# Side-chain replacements in a nanobody against a RelE/ParE family toxin

The starting design is a nanobody (VHH) of 117 residues that sits against the N-terminal strand and neighbouring helices of a bacterial type II toxin-antitoxin system toxin of the RelE/ParE family. All structures and binding outcomes here come from prediction, and none has been measured.

Target sequence: MFSIEYYNEAVQRDILALPAPLLARYAGLTRRMTIDGPNLAEPHTKAFGDGLFELRLKATNGIARVFYCTLVGRRIVMLHGSVKKTQTTPVRHRRLAEIRMRNVKKC

Starting nanobody: EVQLVESGGGLVQPGGSLRLSCVGSGRSPSFETAGWYRQAPGQEPEFLARIFPKGEIRYADSVKGRFTISRDLAKSTVYLQMDYLKPEDTAVYYCNALLQERNRGAWGQGTQVTVSS

In silico complex, binder last:
Amino acid sequence: MFSIEYYNEAVQRDILALPAPLLARYAGLTRRMTIDGPNLAEPHTKAFGDGLFELRLKATNGIARVFYCTLVGRRIVMLHGSVKKTQTTPVRHRRLAEIRMRNVKKC
Amino acid sequence: EVQLVESGGGLVQPGGSLRLSCVGSGRSPSFETAGWYRQAPGQEPEFLARIFPKGEIRYADSVKGRFTISRDLAKSTVYLQMDYLKPEDTAVYYCNALLQERNRGAWGQGTQVTVSS
């Protein structure tokens, strides 16, 4: 089985503070990831290569994105979560996730 | 490795109450934060309640006023007091917690709650 970890307390707090319907979707999908692995395929996840993924959460009250990566030992690390409000560019959020992925991959 | 164990589920009549417990097995660490979810067959999971690291509590609107989350940090235990239960509350109830080690998330196996005459 895969395990779920968080990059730091701030990432944890931001994701767990998602509005209730989105948080429920997050919980359900991440439980599936522990069994089926990090790639749940479209529409739930997008794979970018090098082990970087985006979890796509949609509910009646909004949309959220959670970037995560995989590490050896069946470990999934949540890197960055955000509520999609308007015209926020995906490049900035993805760049932050890539930096954090590089940080966790140092051994 | 620490795992979470839920208990306290069962069969109860409408209007009744149950108290669920969630405890870490083995060498039980302090919980950073913990919450409760439920899932009925064929349904999406539903968030119910969570206690955050500083003690702030959040409830889903569907259970506010009927369910109460609490914790006993000395016993590494989180509780869900469920009052005025309805048939619609029938589901498997899961706890989720973040453990101190590596901010690791953990889930229990679930406990069945059935509300029926």

Numbering runs sequentially along each chain and follows no antibody scheme. The nanobody's CDR3 lies along the toxin's strand, where G105 makes a backbone hydrogen bond with target I4 and R102 rests on target E5. Nearby, L98 packs against the toxin's Y6 and Q12. In CDR2, R50 and F52 cover target L16, while R58 hydrogen bonds to the backbone from L16 to L18. CDR1 places E32 near the toxin's similarly charged E9.

The framework covers the helical surface from target A20 to R31, using Y37, P45, F47, Y94 and W107, and its E44 forms a salt bridge with target R25. Each design below makes one replacement in the best sequence so far, which we call the template.

## Design 1: G105Q

Replacing the CDR3 glycine with glutamine, G105Q, is predicted to improve binding. The backbone hydrogen bond with target I4 survives, and the new side chain packs against that same isoleucine. The nanobody's N103 also settles onto target Y6. Glutamine probably helps by covering surface that glycine leaves bare and by making the backbone less flexible. G105Q enters the template.

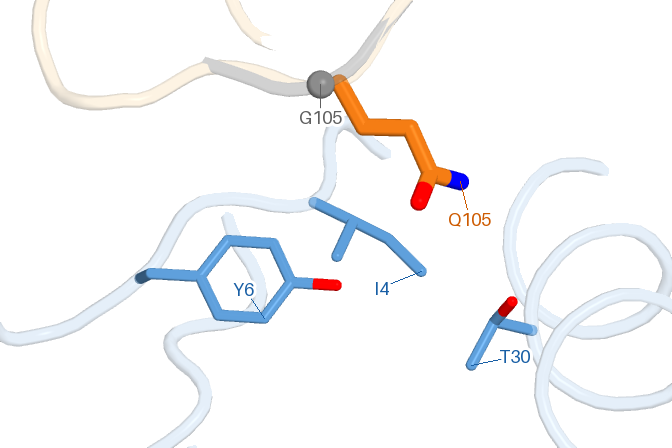
G105Q beside target I4, Y6 and T30, with the old residue in gray, the new side chain in orange and the target's residues in blue. Each close-up shows one of several predicted models, with close polar atoms joined by dashes; the text counts only contacts that most of the models share.

## Design 2: Q105I

With Q105I at the same position, predicted binding is much weaker. Glutamine offers both a backbone bond and packing to target I4, whereas the isoleucine design gives no reliable docked arrangement, so there are no new contacts to interpret. Branching right next to the backbone may be awkward here, but that is a guess. The template keeps Q105.

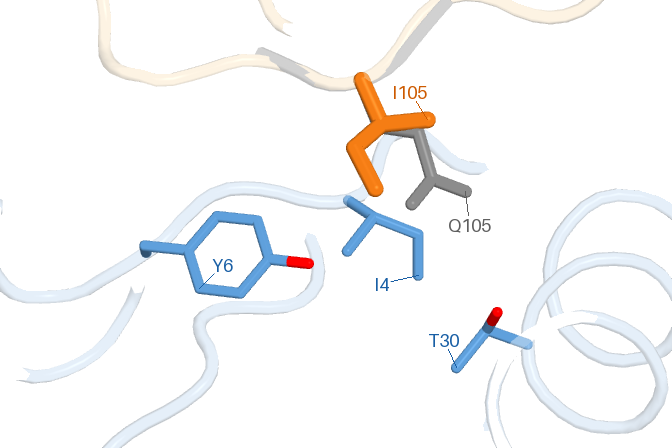
Q105I with target I4, Y6 and T30.

## Design 3: N103Y

N103Y, also in CDR3, is expected to help a great deal. The asparagine packs on target Y6, pairs with its backbone and hydrogen bonds to Q12. Tyrosine gives up those hydrogen bonds but spreads across Y6, N8, E9 and Q12, where the strand leads into a helix. The backbone bond to Y6 passes to the nanobody's R102, and F47 loses touch with target A20. A broad ring with a polar tip plausibly suits this partly aromatic, partly polar patch. N103Y is carried forward.

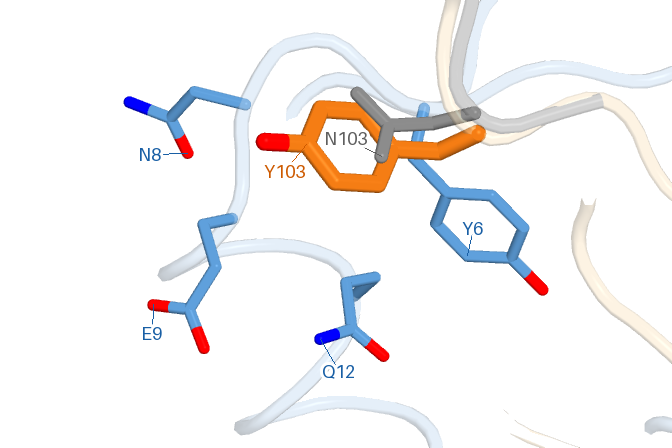
N103Y among target Y6, N8, E9 and Q12.

## Design 4: Q105I in the presence of Y103

On the G105Q/N103Y template, Q105I is predicted to impair binding severely. This time there is a pose to inspect. Isoleucine keeps the backbone bond and packing with target I4, and even reaches Y6. Its neighbours shift, however: L98 leaves target L16, Y103 leaves Q12, and the backbone bond to Y6 moves from R102 to Y103.

The framework gains some packing on target A24 and R25, so the contacts alone do not explain so large a loss. One possibility is that the branched side chain disturbs the seating of the whole loop. Q105 stays.

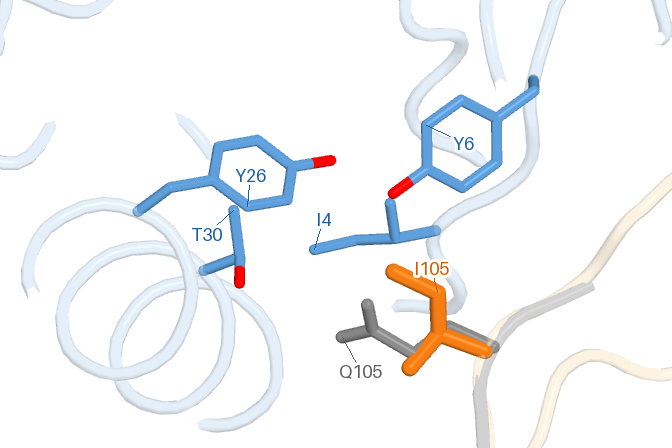
Q105I with target I4, Y6, Y26 and T30.

## Design 5: L98D

Predicted binding falls sharply with L98D. This CDR3 leucine lies against target Y6, Q12 and L16, and aspartate only grazes them. The likely cost is twofold: nonpolar packing disappears, and a carboxylate sits in a sheltered spot with no positive partner. The return of the nanobody's F47 to target A20 does not compensate, and the replacement is dropped.

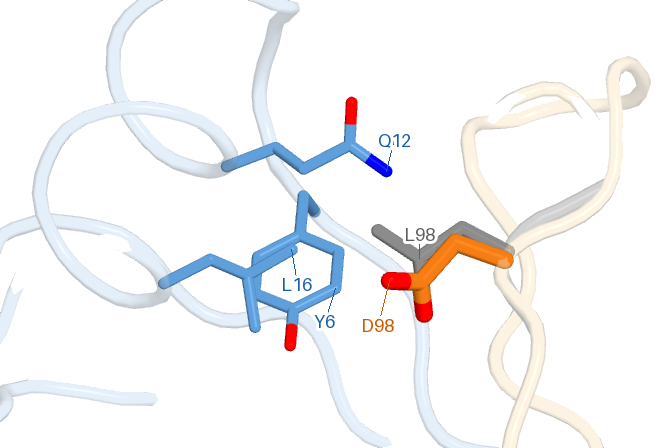
L98D facing target Y6, Q12 and L16.

## Design 6: Y103T

Y103T is expected to hurt badly. Threonine hydrogen bonds to the backbone of target Y6 but loses the ring's packing across Y6, N8, E9 and Q12. Around it, the nanobody's L98 comes off Y6, and R102 loses both its salt bridge with target E5 and its backbone bond to Y6, although Q105 gains a hydrogen bond to Y6. Together with the asparagine result, this suggests that a small polar residue cannot replace the ring's coverage. Y103 remains.

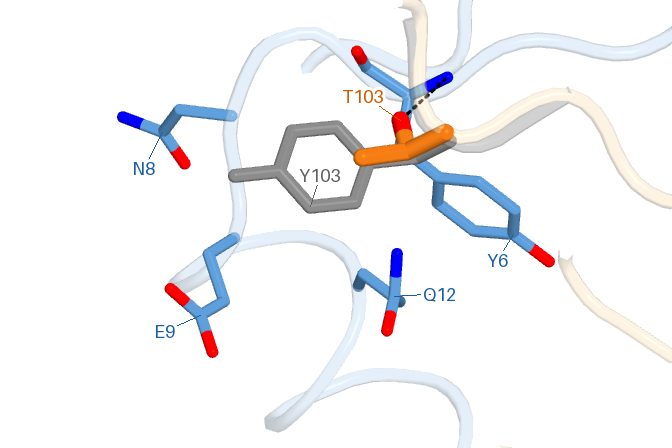
Y103T with target Y6, N8, E9 and Q12.

## Design 7: R102Y

Putting tyrosine at the preceding CDR3 position, R102Y, makes predicted binding far weaker. Arginine packs on target E5, forms a salt bridge with it and pairs with the Y6 backbone, while lying near the positive R75. Tyrosine removes that like-charge pairing but retains only the packing on E5. The nanobody's L98 and Y103 also slip off target L16 and Q12, respectively, despite some new contacts elsewhere. The attraction to E5 appears to be worth more than any repulsion from R75, and the template keeps R102.

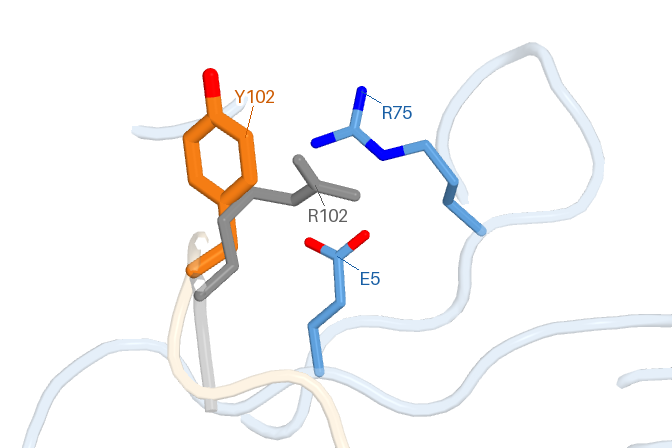
R102Y beside target E5 and R75.

## Design 8: L98Y

L98Y leaves predicted binding about the same. Tyrosine packs against target Y6, Q12 and L16, just as leucine does. Elsewhere the nanobody's F52 loses L16, while R102 picks up packing on target R75 and Q105 a hydrogen bond to Y6. The site seems to accept a larger uncharged side chain without rewarding the bulk, so L98 stays in the template.

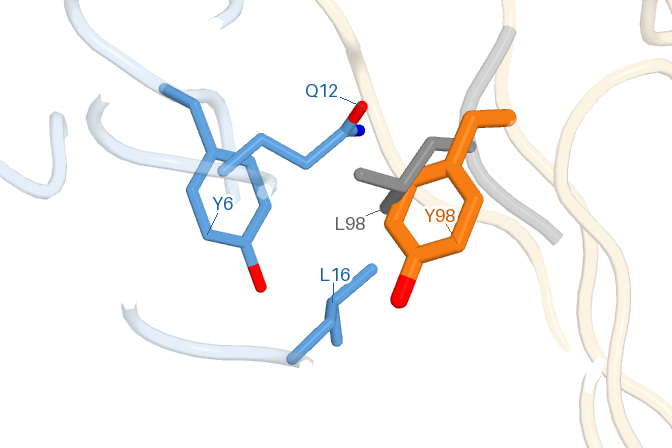
L98Y against target Y6, Q12 and L16.

## Design 9: R104I

The CDR3 replacement R104I is expected neither to help nor to hurt appreciably. Arginine rests on target S3, while isoleucine merely brushes I4 and E5. The nanobody's Q105 again gains a hydrogen bond to Y6. Since both charge and packing can go at little apparent cost, this side chain is probably peripheral. R104 is retained.

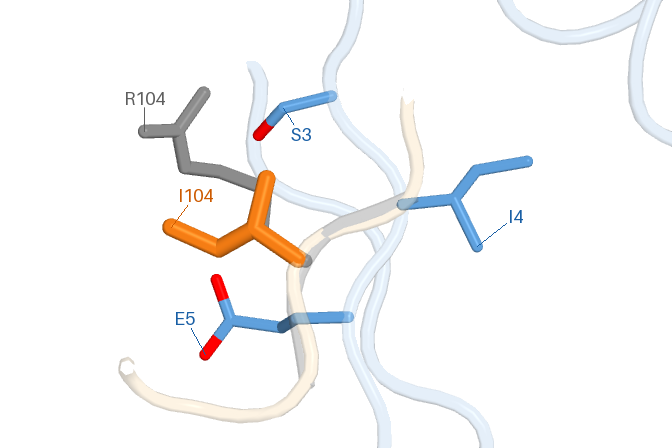
R104I alongside target S3, I4 and E5.

## Design 10: L98V

With L98V, predicted binding is stronger. Valine still packs on target Y6 and Q12 but no longer reaches L16. The wider interface adjusts: the nanobody's F47 regains target A20, F52 packs on R13, and E56 forms a salt bridge with R13. In exchange, R58 loses its bond to the target's L18 backbone, and R102 loses its packing on E5 and its backbone bond to Y6.

The smaller side chain may let CDR2 settle against the helix. Size alone is not the explanation, given the aspartate result, so staying nonpolar probably matters too. L98V joins G105Q/N103Y in the template.

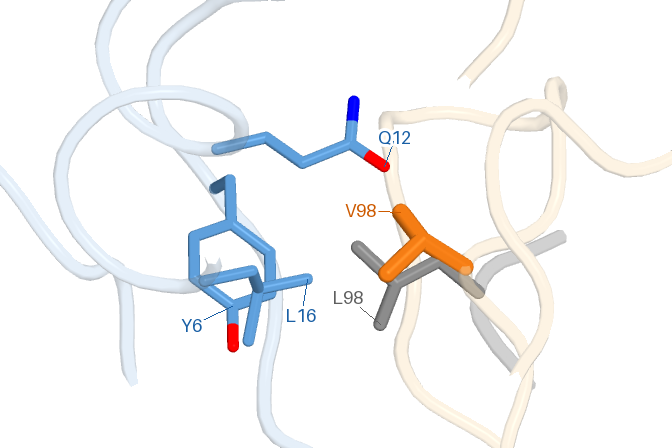
L98V with target Y6, Q12 and L16.

## Design 11: Q105M

Q105M makes no clear difference to predicted binding. Methionine preserves the backbone bond and packing with target I4 but lacks the hydrogen bond to Y6 that glutamine makes in this template. The nanobody's T33 gains contact with target L16. As glutamine and methionine both serve where isoleucine does not, a flexible side chain unbranched near the backbone seems to matter more than the amide. Q105 is kept.

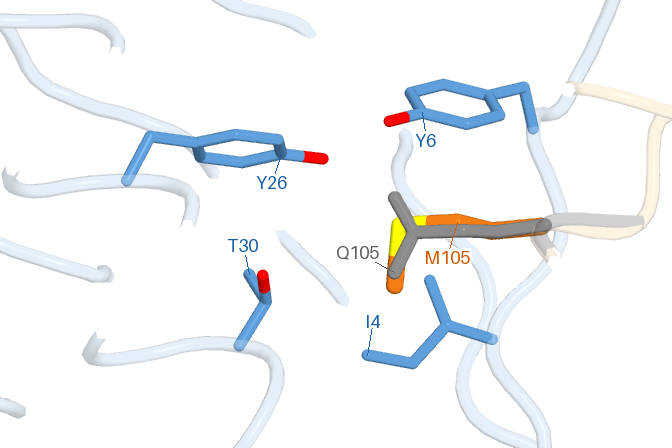
Q105M with target I4, Y6, Y26 and T30.

## Design 12: T33S

In CDR1, T33S leaves predicted binding essentially level. Threonine both packs on target Q12 and hydrogen bonds to it, and serine keeps just the hydrogen bond. There are small adjustments elsewhere, with the nanobody's E44 packing on target R25 and R58 recovering its bond to the L18 backbone. The methyl group looks dispensable, but removing it brings no advantage, so T33 stays.

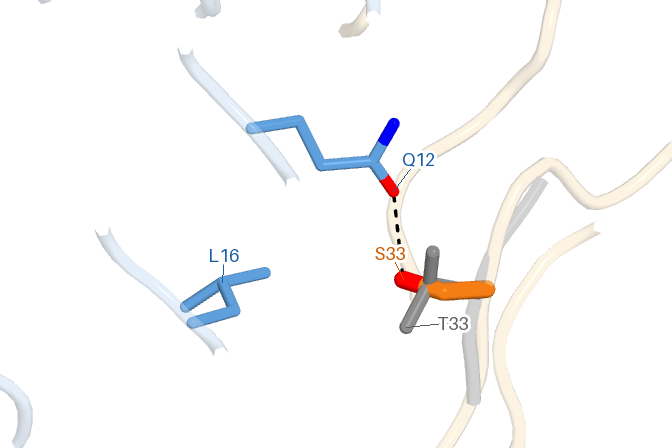
T33S near target Q12 and L16.

## Design 13: R58L

Predicted binding hardly moves with R58L in CDR2. Arginine packs on target A17 and hydrogen bonds to its backbone, but sits close to the positive R13. Leucine keeps the packing while shedding both the bond and the like-charge pairing, and the nanobody's R102 regains packing on target E5. The losses and gains may simply cancel. The template is unchanged.

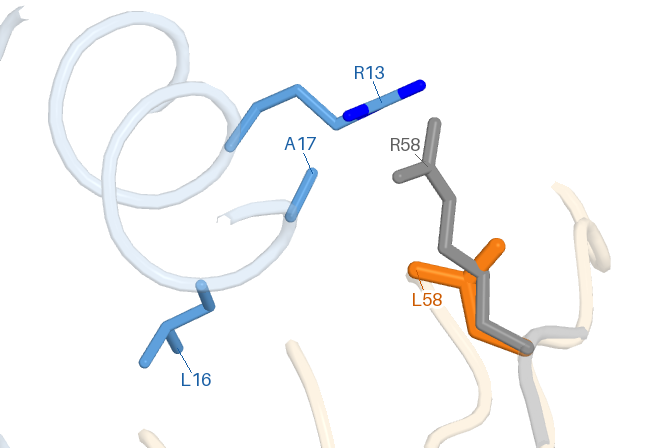
R58L with target R13, L16 and A17.

## Design 14: R58F

R58F is likewise predicted to have little effect on binding. Phenylalanine makes only glancing contact with target R13 and gives up the arginine's bond and packing with A17. That even the packing can go suggests position 58 contributes little overall. R58 remains.

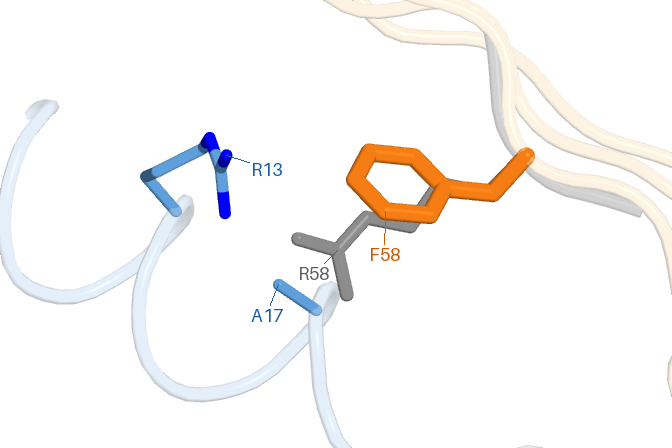
R58F beside target R13 and A17.

## Design 15: E56L

For E56L, also in CDR2, predicted binding is about unchanged. The salt bridge with target R13 disappears, and leucine finds no lasting partner. The like-charge approaches of the nanobody's E32 to target E9 and of R58 to R13 vanish too, which may offset the loss. The bridge may also be worth little, as exposed ones often are, so it is unlikely to account for the L98V gain alone. E56 is retained.

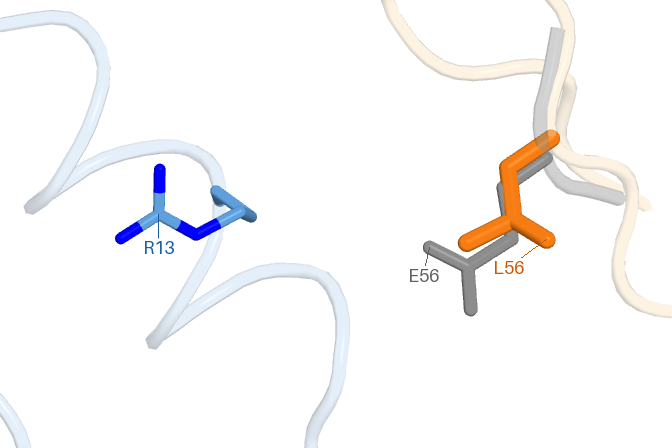
E56L near target R13.

## Design 16: E32L

The CDR1 replacement E32L is expected to be roughly neutral for binding. It takes a negative charge away from target E9 and adds packing on E9 and Q12. Both changes look favourable, and the contacts do not explain why no benefit follows. The template keeps E32.

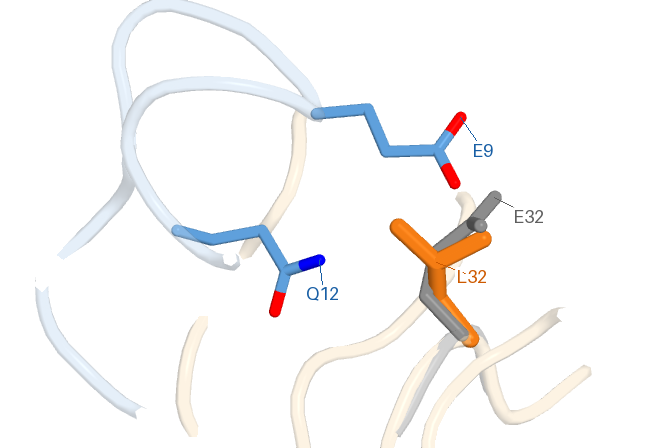
E32L against target E9 and Q12.

## The final design: L98V/N103Y/G105Q

The best design carries L98V/N103Y/G105Q, all in CDR3. Its predicted binding is much stronger than that of the starting nanobody, and its interface is modelled with confidence.

Final nanobody: EVQLVESGGGLVQPGGSLRLSCVGSGRSPSFETAGWYRQAPGQEPEFLARIFPKGEIRYADSVKGRFTISRDLAKSTVYLQMDYLKPEDTAVYYCNAVLQERYRQAWGQGTQVTVSS

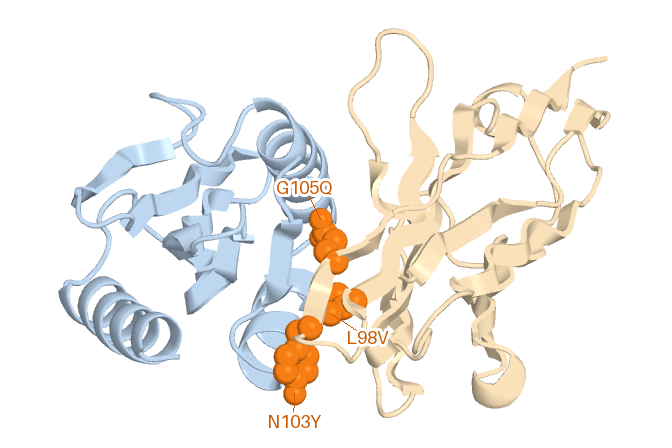
The final complex, with the target in pale blue, the nanobody in pale orange and the side chains that differ from the start as orange spheres.

## What this target wants from a binder

The predictions favour a CDR3 that pairs with the toxin's strand through backbone hydrogen bonds at I4 and Y6, and covers the adjoining surface with side chains. Nanobody position 103 does best with tyrosine spread over target Y6, N8 and E9, and position 102 with arginine facing target E5. Position 105 favours a flexible side chain, glutamine or methionine, lying on target I4. Position 98 prefers a compact nonpolar valine against target Y6 and Q12, though leucine and tyrosine are tolerated.

The models argue against aspartate at 98, tyrosine at 102, small polar residues at 103 and isoleucine at 105. The replacements tried at nanobody positions 32, 33, 56, 58 and 104 change little, even when they remove a like-charge pair or a salt bridge.

Across the helices, the nanobody's R50 and F52 cover target L16, the framework's Y37, P45, F47 and W107 pack along the surface from A20 to R31, and E44 pairs with target R25. These positions are never varied, so their preferences remain untested. Among those that are varied, predicted binding depends most on how CDR3 fits along the toxin's strand.